Substitutions in a minibinder against an HTH marR-type domain-containing protein

The target was an HTH marR-type domain-containing protein from Alphaproteobacteria.

Target sequence: MSTSEKHTIILDDFIPYRLAILAKAVGTSLSKTYESQVGITNQQWRTLFSIARKANCSASYVVTHAALDKVQVSRALTGLIDIGLVVRKYDNLDRRNSVLNLTVEGWKTYREIALKAEKFEKKLLESLNQEETQFLNIIVNKLMIRTQELEILAKK

Starting minibinder sequence: MKRELETLKVQEKHAKNGRDIYVALKESKIDLEQFKDRYNIMKRAGASKEELEEFKKDYKEFKKFYEKLVEKYKNNPAYLKELEKKKKLQ

Folding the sequences together gives this model.
């Protein structure tokens, strides 16, 4: 076995690369189901989804859970507030304390996108039988836990 | 929570070592802990009474099976060895 073969990675066979490409392809395809019809961007959707998870949440909570930076969240919030999907309420005595909630139209938009996402997932998974779908979930779970463990080990 | 329960059943059926059991139970615990948040999202998003009751029923079935497995493996030597490794990792 040659030394050069041991150090060569063929990207088409490299599992981390294949996973990244699949995730990008799936995410792009999913986004197309709602962006033009619903009229919000991916960043606005991720912000709206984060607020749906926690009533009366802060903008800091959104930064953490939407995986967006502060500038991206601020711009998405402004757009969502302007079109009436999100409301921001400030503490009367302390402007630093504001909370975010979805409006009635925000919840309607959330539901509309969730329905499109469910239909997309059904179509995506039609190429798999029941056993393949179950093993996919198991594999994802195992790799997620192992990745978290490897991150902890790298810090030690 | 029907998908999560079926996944747990398949994981336990195909488990070959303590690590497989550890992963199955850890992921299921996380899923079960998310029930209240998911229920509240469904409610605020306008889910019907029927949809909410079905979700709650599925949660109860999943939780029951999970607790059965926790009891089954709590003294399993291979599982306990894996738990000890994770304590040292923390």
């Amino acid at each position: 076995m040659s030394t050069s073969e041991k150090h060569t990675i063929i990207l088409d066979d490299f599992i981390p690369y294949r996973l990244a490409i699949l995730a990008k392809a799936v995410g792009t395809s999913l986004s197309k189901t709602y962006e033009s019809q619903v009229g919000i961007t991916n960043q606005q959707w991720r912000t709206l989804f984060s607020i749906a998870r926690k009533a009366n949440c802060s903008a800091s909570y959104v930064v953490t859970h939407a995986a967006l930076d502060k500038v991206q969240v601020s711009r998405a919030l402004t757009g969502l507030i302007d079109i009436g999907l999100v409301v921001r309420k400030y503490d009367n005595l302390d402007r630093r304390n504001s909370v975010l909630n979805l409006t009635v139209e925000g919840w309607k938009t959330y539901r509309e996108i969730a329905l499109k996402a469910e239909k997309f997932e059904k179509k995506l998974l039609e190429s798999l039988n029941q056993e393949e779908t179950q093993f996919l979930n198991i594999i994802v779970n195992k790799l997620m836990i192992r990745t978290q463990e490897l991150e902890i080990l790298a810090k030690k | 929570m029907k998908r999560e329960l079926e996944t747990l059943k398949v994981q336990e059926k195909h488990a070959k070592n303590g690590r497989d059991i550890y992963v199955a139970l850890k992921e299921s615990k996380i899923d079960l802990e998310q029930f209240k948040d998911r229920y509240n999202i469904m409610k605020r998003a306008g889910a019907s009474k029927e949809e909410l009751e079905e979700f709650k029923k599925d949660y109860k079935e999943f939780k029951k099976f999970y607790e059965k497995l926790v009891e089954k493996y709590k003294n399993n030597p291979a599982y306990l060895k894996e738990l000890e490794k994770k304590k040292k990792l923390q």

The structures and binding effects described here all came from prediction, not measurement.

The first round tried T7->I in the binder's first helix, and predicted binding dropped sharply. T7 had lain at the edge of contact with target N137, I138 and N141, whereas the variant could not be placed reliably on the target. A small polar side chain may suit this spot beside the asparagines better than a larger hydrophobic one. The starting design remained the incumbent.

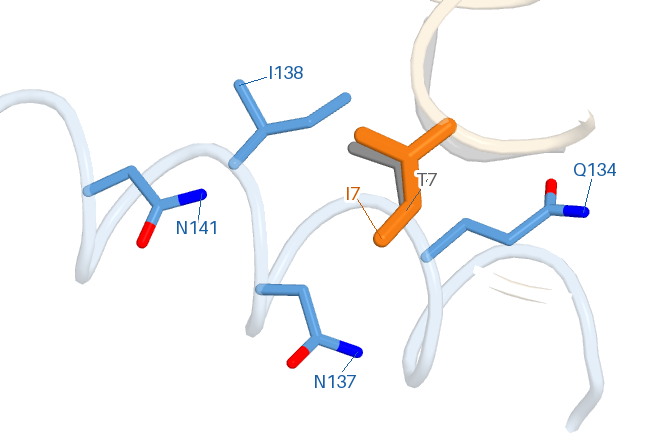
T7->I is shown with the old side chain gray, the new one orange, and target Q134, N137, I138 and N141 blue. Each close-up shows one of several predicted models, with close polar atoms joined by dashes; the text counts only contacts that most of the models share.

With A15->I in a binder loop, the modelled hold on the target tightened greatly. Neither side chain made a steady target contact, but binder T7 gained hydrogen bonds to target Q134, and binder V10 came against target F135. The larger residue may have helped to seat the first helix, though the contacts gave no direct explanation. A15->I was carried forward.

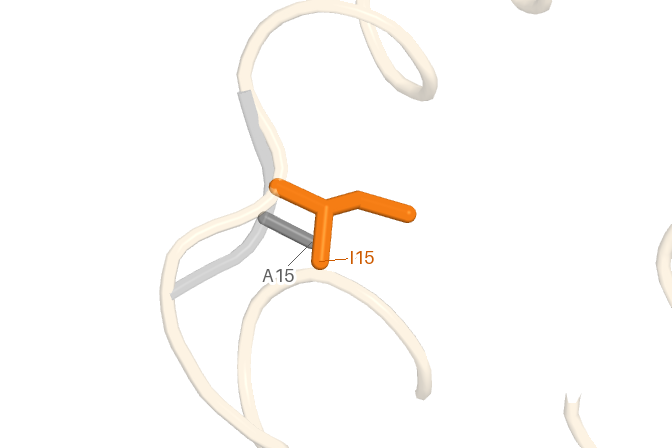
A15->I is shown with no target residue close enough to draw.

When I41->A in the second helix and E54->Q in the third were introduced together, the target was predicted to be held far more weakly. I41 had rested against target R53 and Y110, while alanine met only target W107. Binder position 54 made no steady contact in either form, and a new salt bridge from binder D37 to target K54 did not rescue the variant. Lost hydrophobic bulk at 41 was the likelier cause, although the round did not isolate it. Neither substitution was kept.

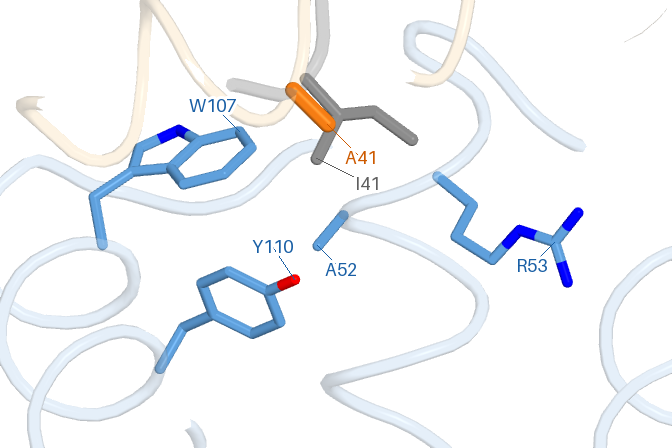
I41->A is shown with target A52, R53, W107 and Y110.

In the presence of L89->V in the fourth helix, computed binding was diminished. Valine preserved the contacts with target I152 and L153 and the backbone hydrogen bond to target K156, but it lost leucine's contact with target E149. Being a carbon shorter, it probably lacked the reach to cover this stretch of the target helix. L89 stayed.

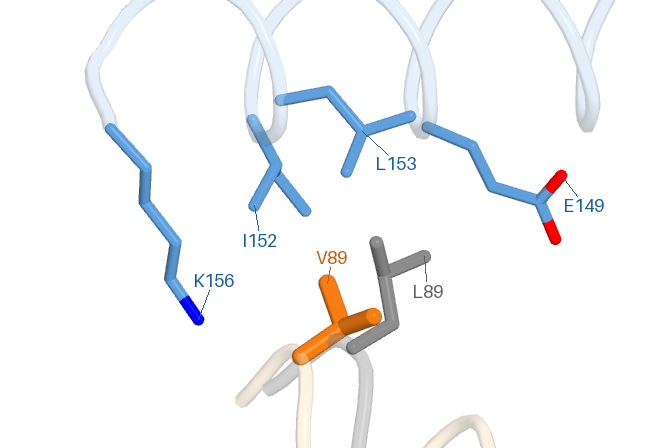
L89->V is shown with target E149, I152, L153 and K156.

The next round tried V23->D with I41->A, both in the second helix, and binding fell steeply in the model. In the incumbent, V23 lay against target K142 and I145, and I41 against target R53 and Y110. The variant had no dependable bound arrangement. Pressing a carboxylate against an isoleucine could be costly even with a lysine nearby, but I41->A had already been part of a large loss, so the share due to V23->D was unknown. Both were discarded.

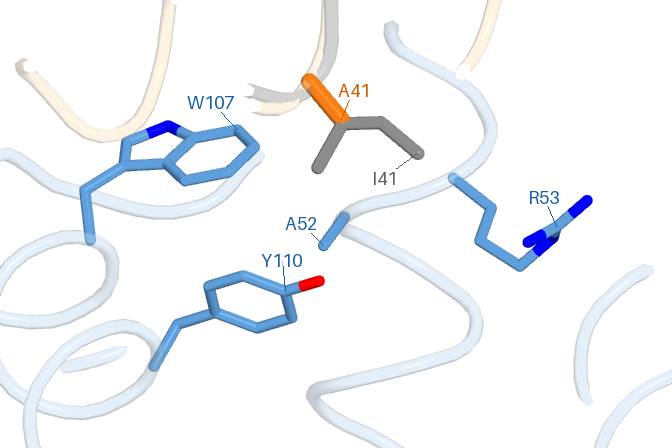
I41->A is shown with target A52, R53, W107 and Y110, with the variant laid onto the earlier design's pose.

With I41->F and K86->V both present, the binder's predicted hold tightened. Phenylalanine kept the contacts with target R53 and Y110 and added target A52, while binder R44 gained a hydrogen bond to the backbone of target R53. In the fourth helix, V86 only grazed target E149, with which K86 had formed a salt bridge. Binder T7 also lost its hydrogen bonds to target Q134, and binder A45 its contact with target Y110. The ring plausibly filled this partly aromatic patch better, but neither substitution could be credited alone. The pair entered the incumbent.

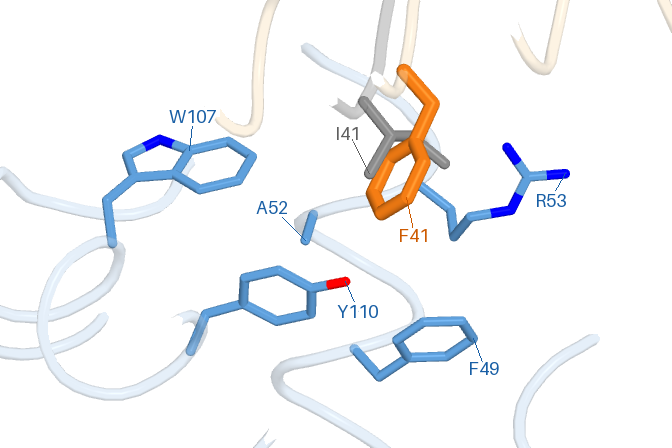
I41->F is shown with target F49, A52, R53, W107 and Y110.

Once E27->Q was made in the second helix, the target was held more tightly in the model. Glutamate had touched target N141 and I145, and glutamine retained only N141. Meanwhile, binder T7 recovered its hydrogen bonds to target Q134 and settled against target N137. A neutral amide may be easier to accommodate than a charge beside the uncharged N141 and I145 of the target. Q27 was carried forward.

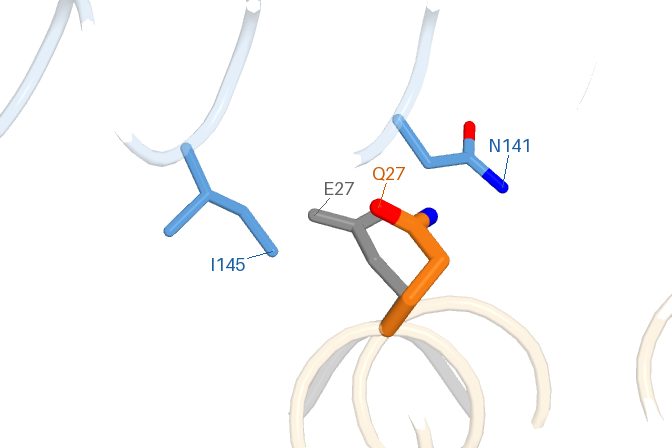
E27->Q is shown with target N141 and I145.

In the presence of R19->H, also in the second helix, predicted binding weakened. Arginine had formed a salt bridge with target E149, which histidine scarcely reached. Histidine is shorter and mostly uncharged at neutral pH, so the missing charge pair was the likely cause. The incumbent kept R19.

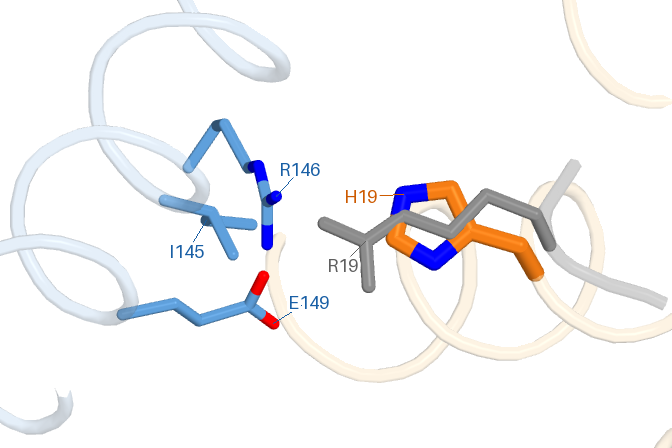
R19->H is shown with target I145, R146 and E149.

Another round tried K26->L in the second helix, and modelled binding held steady. Leucine leaned on target I145 just as lysine had. The hydrocarbon stem of lysine apparently already supplied what this contact needed, and the incumbent was unchanged.

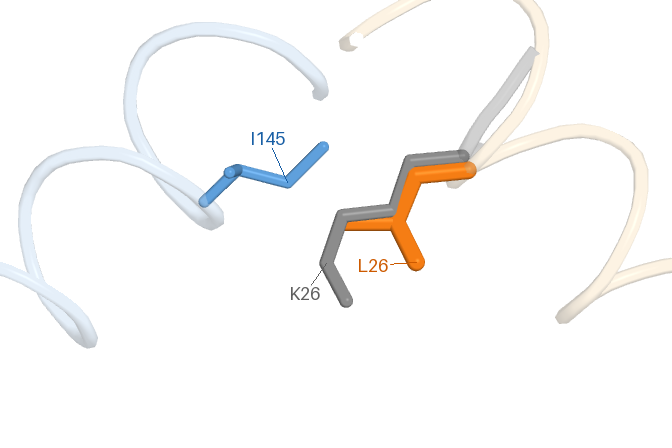
K26->L is shown with target I145.

With F41->M in place, the predicted hold on the target stayed about the same. Methionine kept the ring's contacts with target A52, R53, W107 and Y110 and also reached target F49. Elsewhere, binder D37 lost a salt bridge to target R53, and binder T7 its contact with target N137. The patch seemed to accept a large, flexible hydrophobic side chain as readily as an aromatic one. F41 was retained.

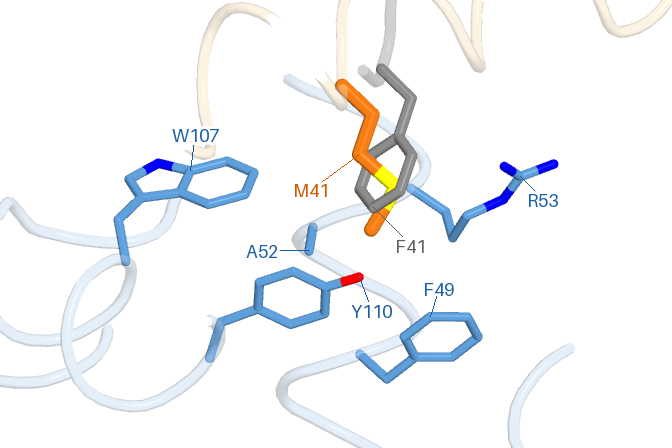
F41->M is shown with target F49, A52, R53, W107 and Y110.

When K26->V was introduced, the target was predicted to be held about equally tightly. Valine preserved lysine's contact with target I145, and binder F41 picked up target F49 without evident benefit. Neither length nor positive charge appeared important at position 26, and the substitution was not carried forward.

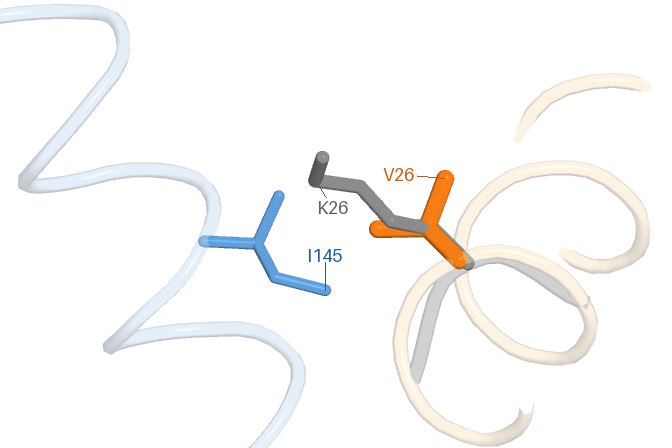
K26->V is shown with target I145.

In the presence of D20->Y in the second helix, binding appeared diminished in the model. Aspartate had made a salt bridge with target K142, whereas tyrosine merely brushed it. Binder T7 also lost its hydrogen bonds to target Q134 and its contact with target N137. A bulky neutral ring was probably a poor replacement for a negative charge facing the lysine, and D20 stayed.

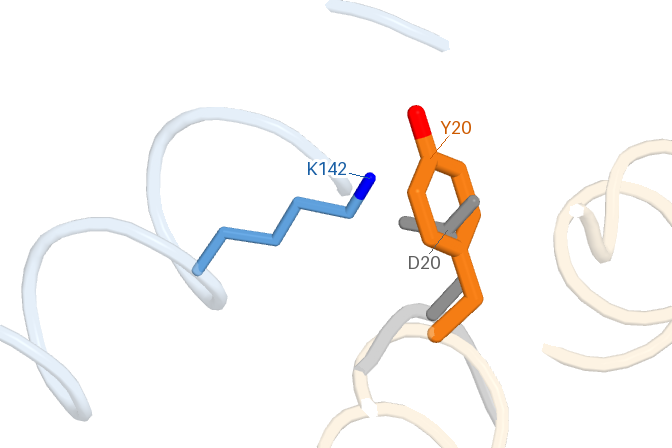
D20->Y is shown with target K142.

The following round tried R3->N and L89->R, at opposite ends of the binder's sequence, and computed binding remained about level. N3 gave up arginine's salt bridge to target E121. R89 kept the contact with target L153 and the backbone hydrogen bond to target K156, and it formed a salt bridge with target E149, though close to the like charge of target R146. Binder K88 lost its backbone hydrogen bond to target K156, and binder T7 its contact with target N137. Gains and losses may have cancelled, or both substitutions may have mattered little. Neither was kept.

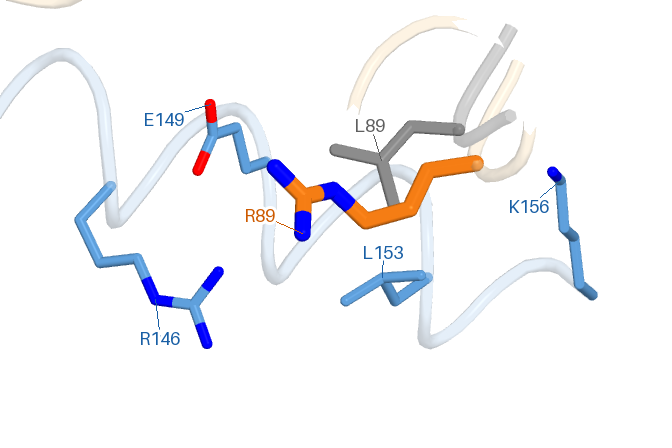
L89->R is shown with target R146, E149, L153 and K156.

With K26->Y present, the modelled hold was essentially unchanged. Tyrosine lay against target I145, as lysine, leucine and valine had, while binder T7 slipped from target N137. Such different side chains performing alike suggested that some nonpolar surface was enough here. The incumbent kept K26.

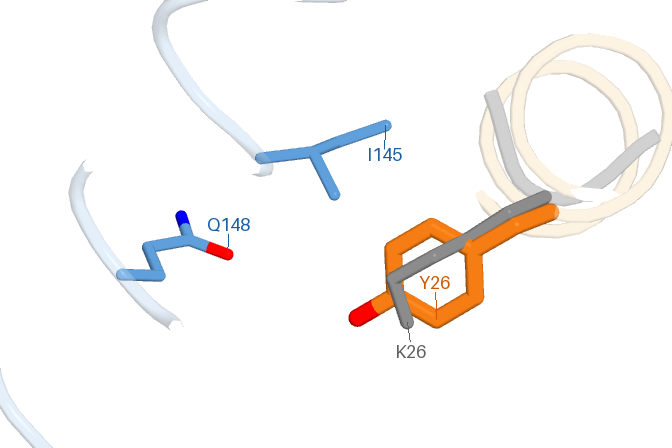
K26->Y is shown with target I145 and Q148.

When R3->Y and R19->N were combined, the target was predicted to be held more weakly. Y3 exchanged the salt bridge with target E121 for a glancing approach to target T133, and N19 lost the bridge to target E149 with nothing in its place. Binder T7 also lost its links to target Q134 and N137. The earlier results with R19->H and the pair containing R3->N pointed toward position 19, but this round could not separate the effects. Both arginines stayed.

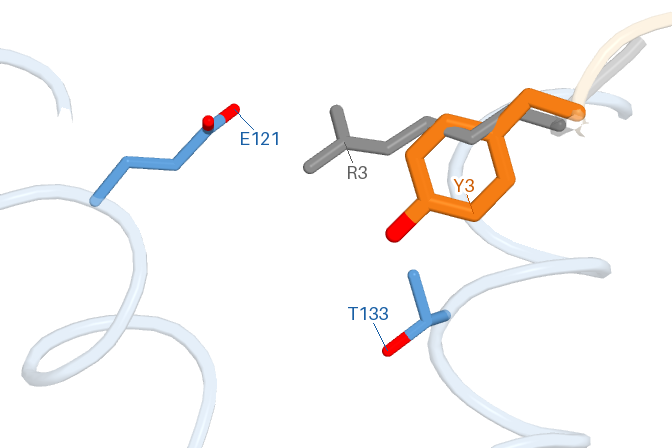
R3->Y is shown with target E121 and T133.

In the presence of V10->I in the first helix, predicted binding appeared unaffected. Both side chains sat against target Q134, F135 and I138, so the extra carbon found no new partner. Binder T7 lost its hydrogen bonds to target Q134 and its contact with target N137, which suggested that these were not decisive by themselves. V10 was retained.

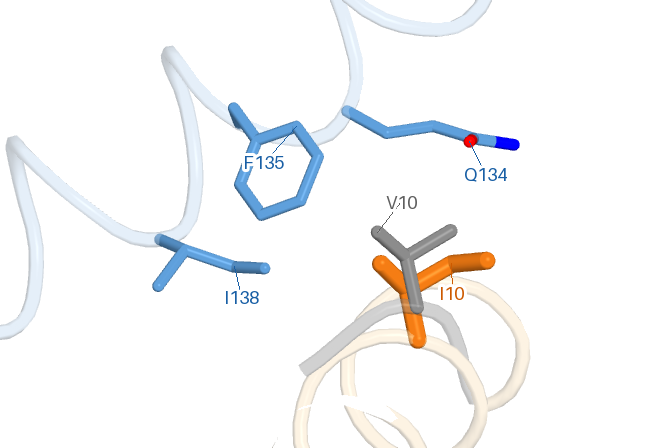
V10->I is shown with target Q134, F135 and I138.

A further round tried R44->Y in the second helix, and binding dropped in the model. Arginine had hydrogen-bonded to the backbone of target A52 and R53 and lain against target A55 and W107. Tyrosine kept only the W107 contact. Binder D37 also lost its salt bridge to target R53, and binder T7 its contact with target N137. Arginine's ability to donate hydrogen bonds at the end of the target helix probably outweighed any repulsion from target R53. R44 stayed.

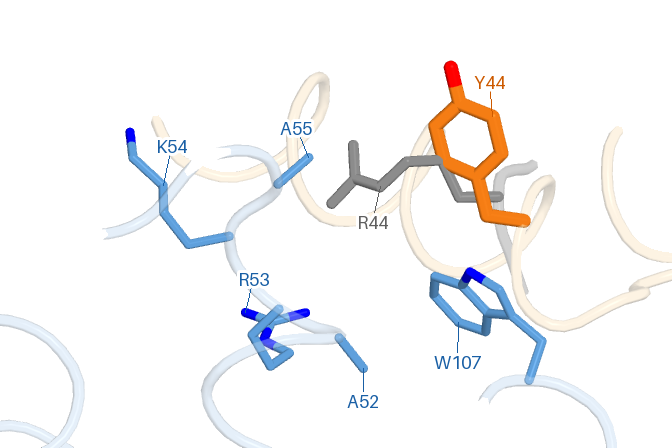
R44->Y is shown with target A52, R53, K54, A55 and W107.

The best design overall was the incumbent from the seventh round, carrying A15->I, E27->Q, I41->F and K86->V. It was predicted to bind far better than the starting design, and its interface was modelled with confidence.

Final sequence: MKRELETLKVQEKHIKNGRDIYVALKQSKIDLEQFKDRYNFMKRAGASKEELEEFKKDYKEFKKFYEKLVEKYKNNPAYLKELEKVKKLQ

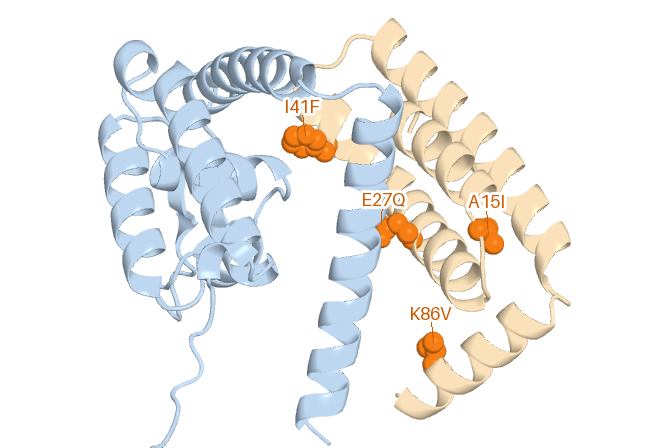
The whole final complex is shown with the target pale blue, the binder pale orange, and the side chains that differ from the start as orange spheres.

At the target patch formed by A52, R53, W107 and Y110, the predictions favored a large hydrophobic residue at binder position 41, either phenylalanine or methionine, with arginine at 44 to reach the target backbone. Along the target helix bearing N141, K142, I145 and E149, they favored matched charges, with binder D20 facing K142 and binder R19 facing E149, and neutral glutamine over glutamate at binder position 27. Binder V23 supplied nonpolar contact there, and position 89 appeared to need enough length to span target E149 and L153. Near target Q134, F135 and I138, the favored binder residues were threonine at 7 and valine or isoleucine at 10, supported by isoleucine at loop position 15 despite its lack of steady target contact. Binder position 26 tolerated every side chain tried.

The predictions argued against isoleucine at binder position 7, valine at 89, and replacements that gave up the polar interactions of R19, D20 or R44. Alanine at 41 and aspartate at 23 also looked worth avoiding, though the evidence for each came only from paired substitutions.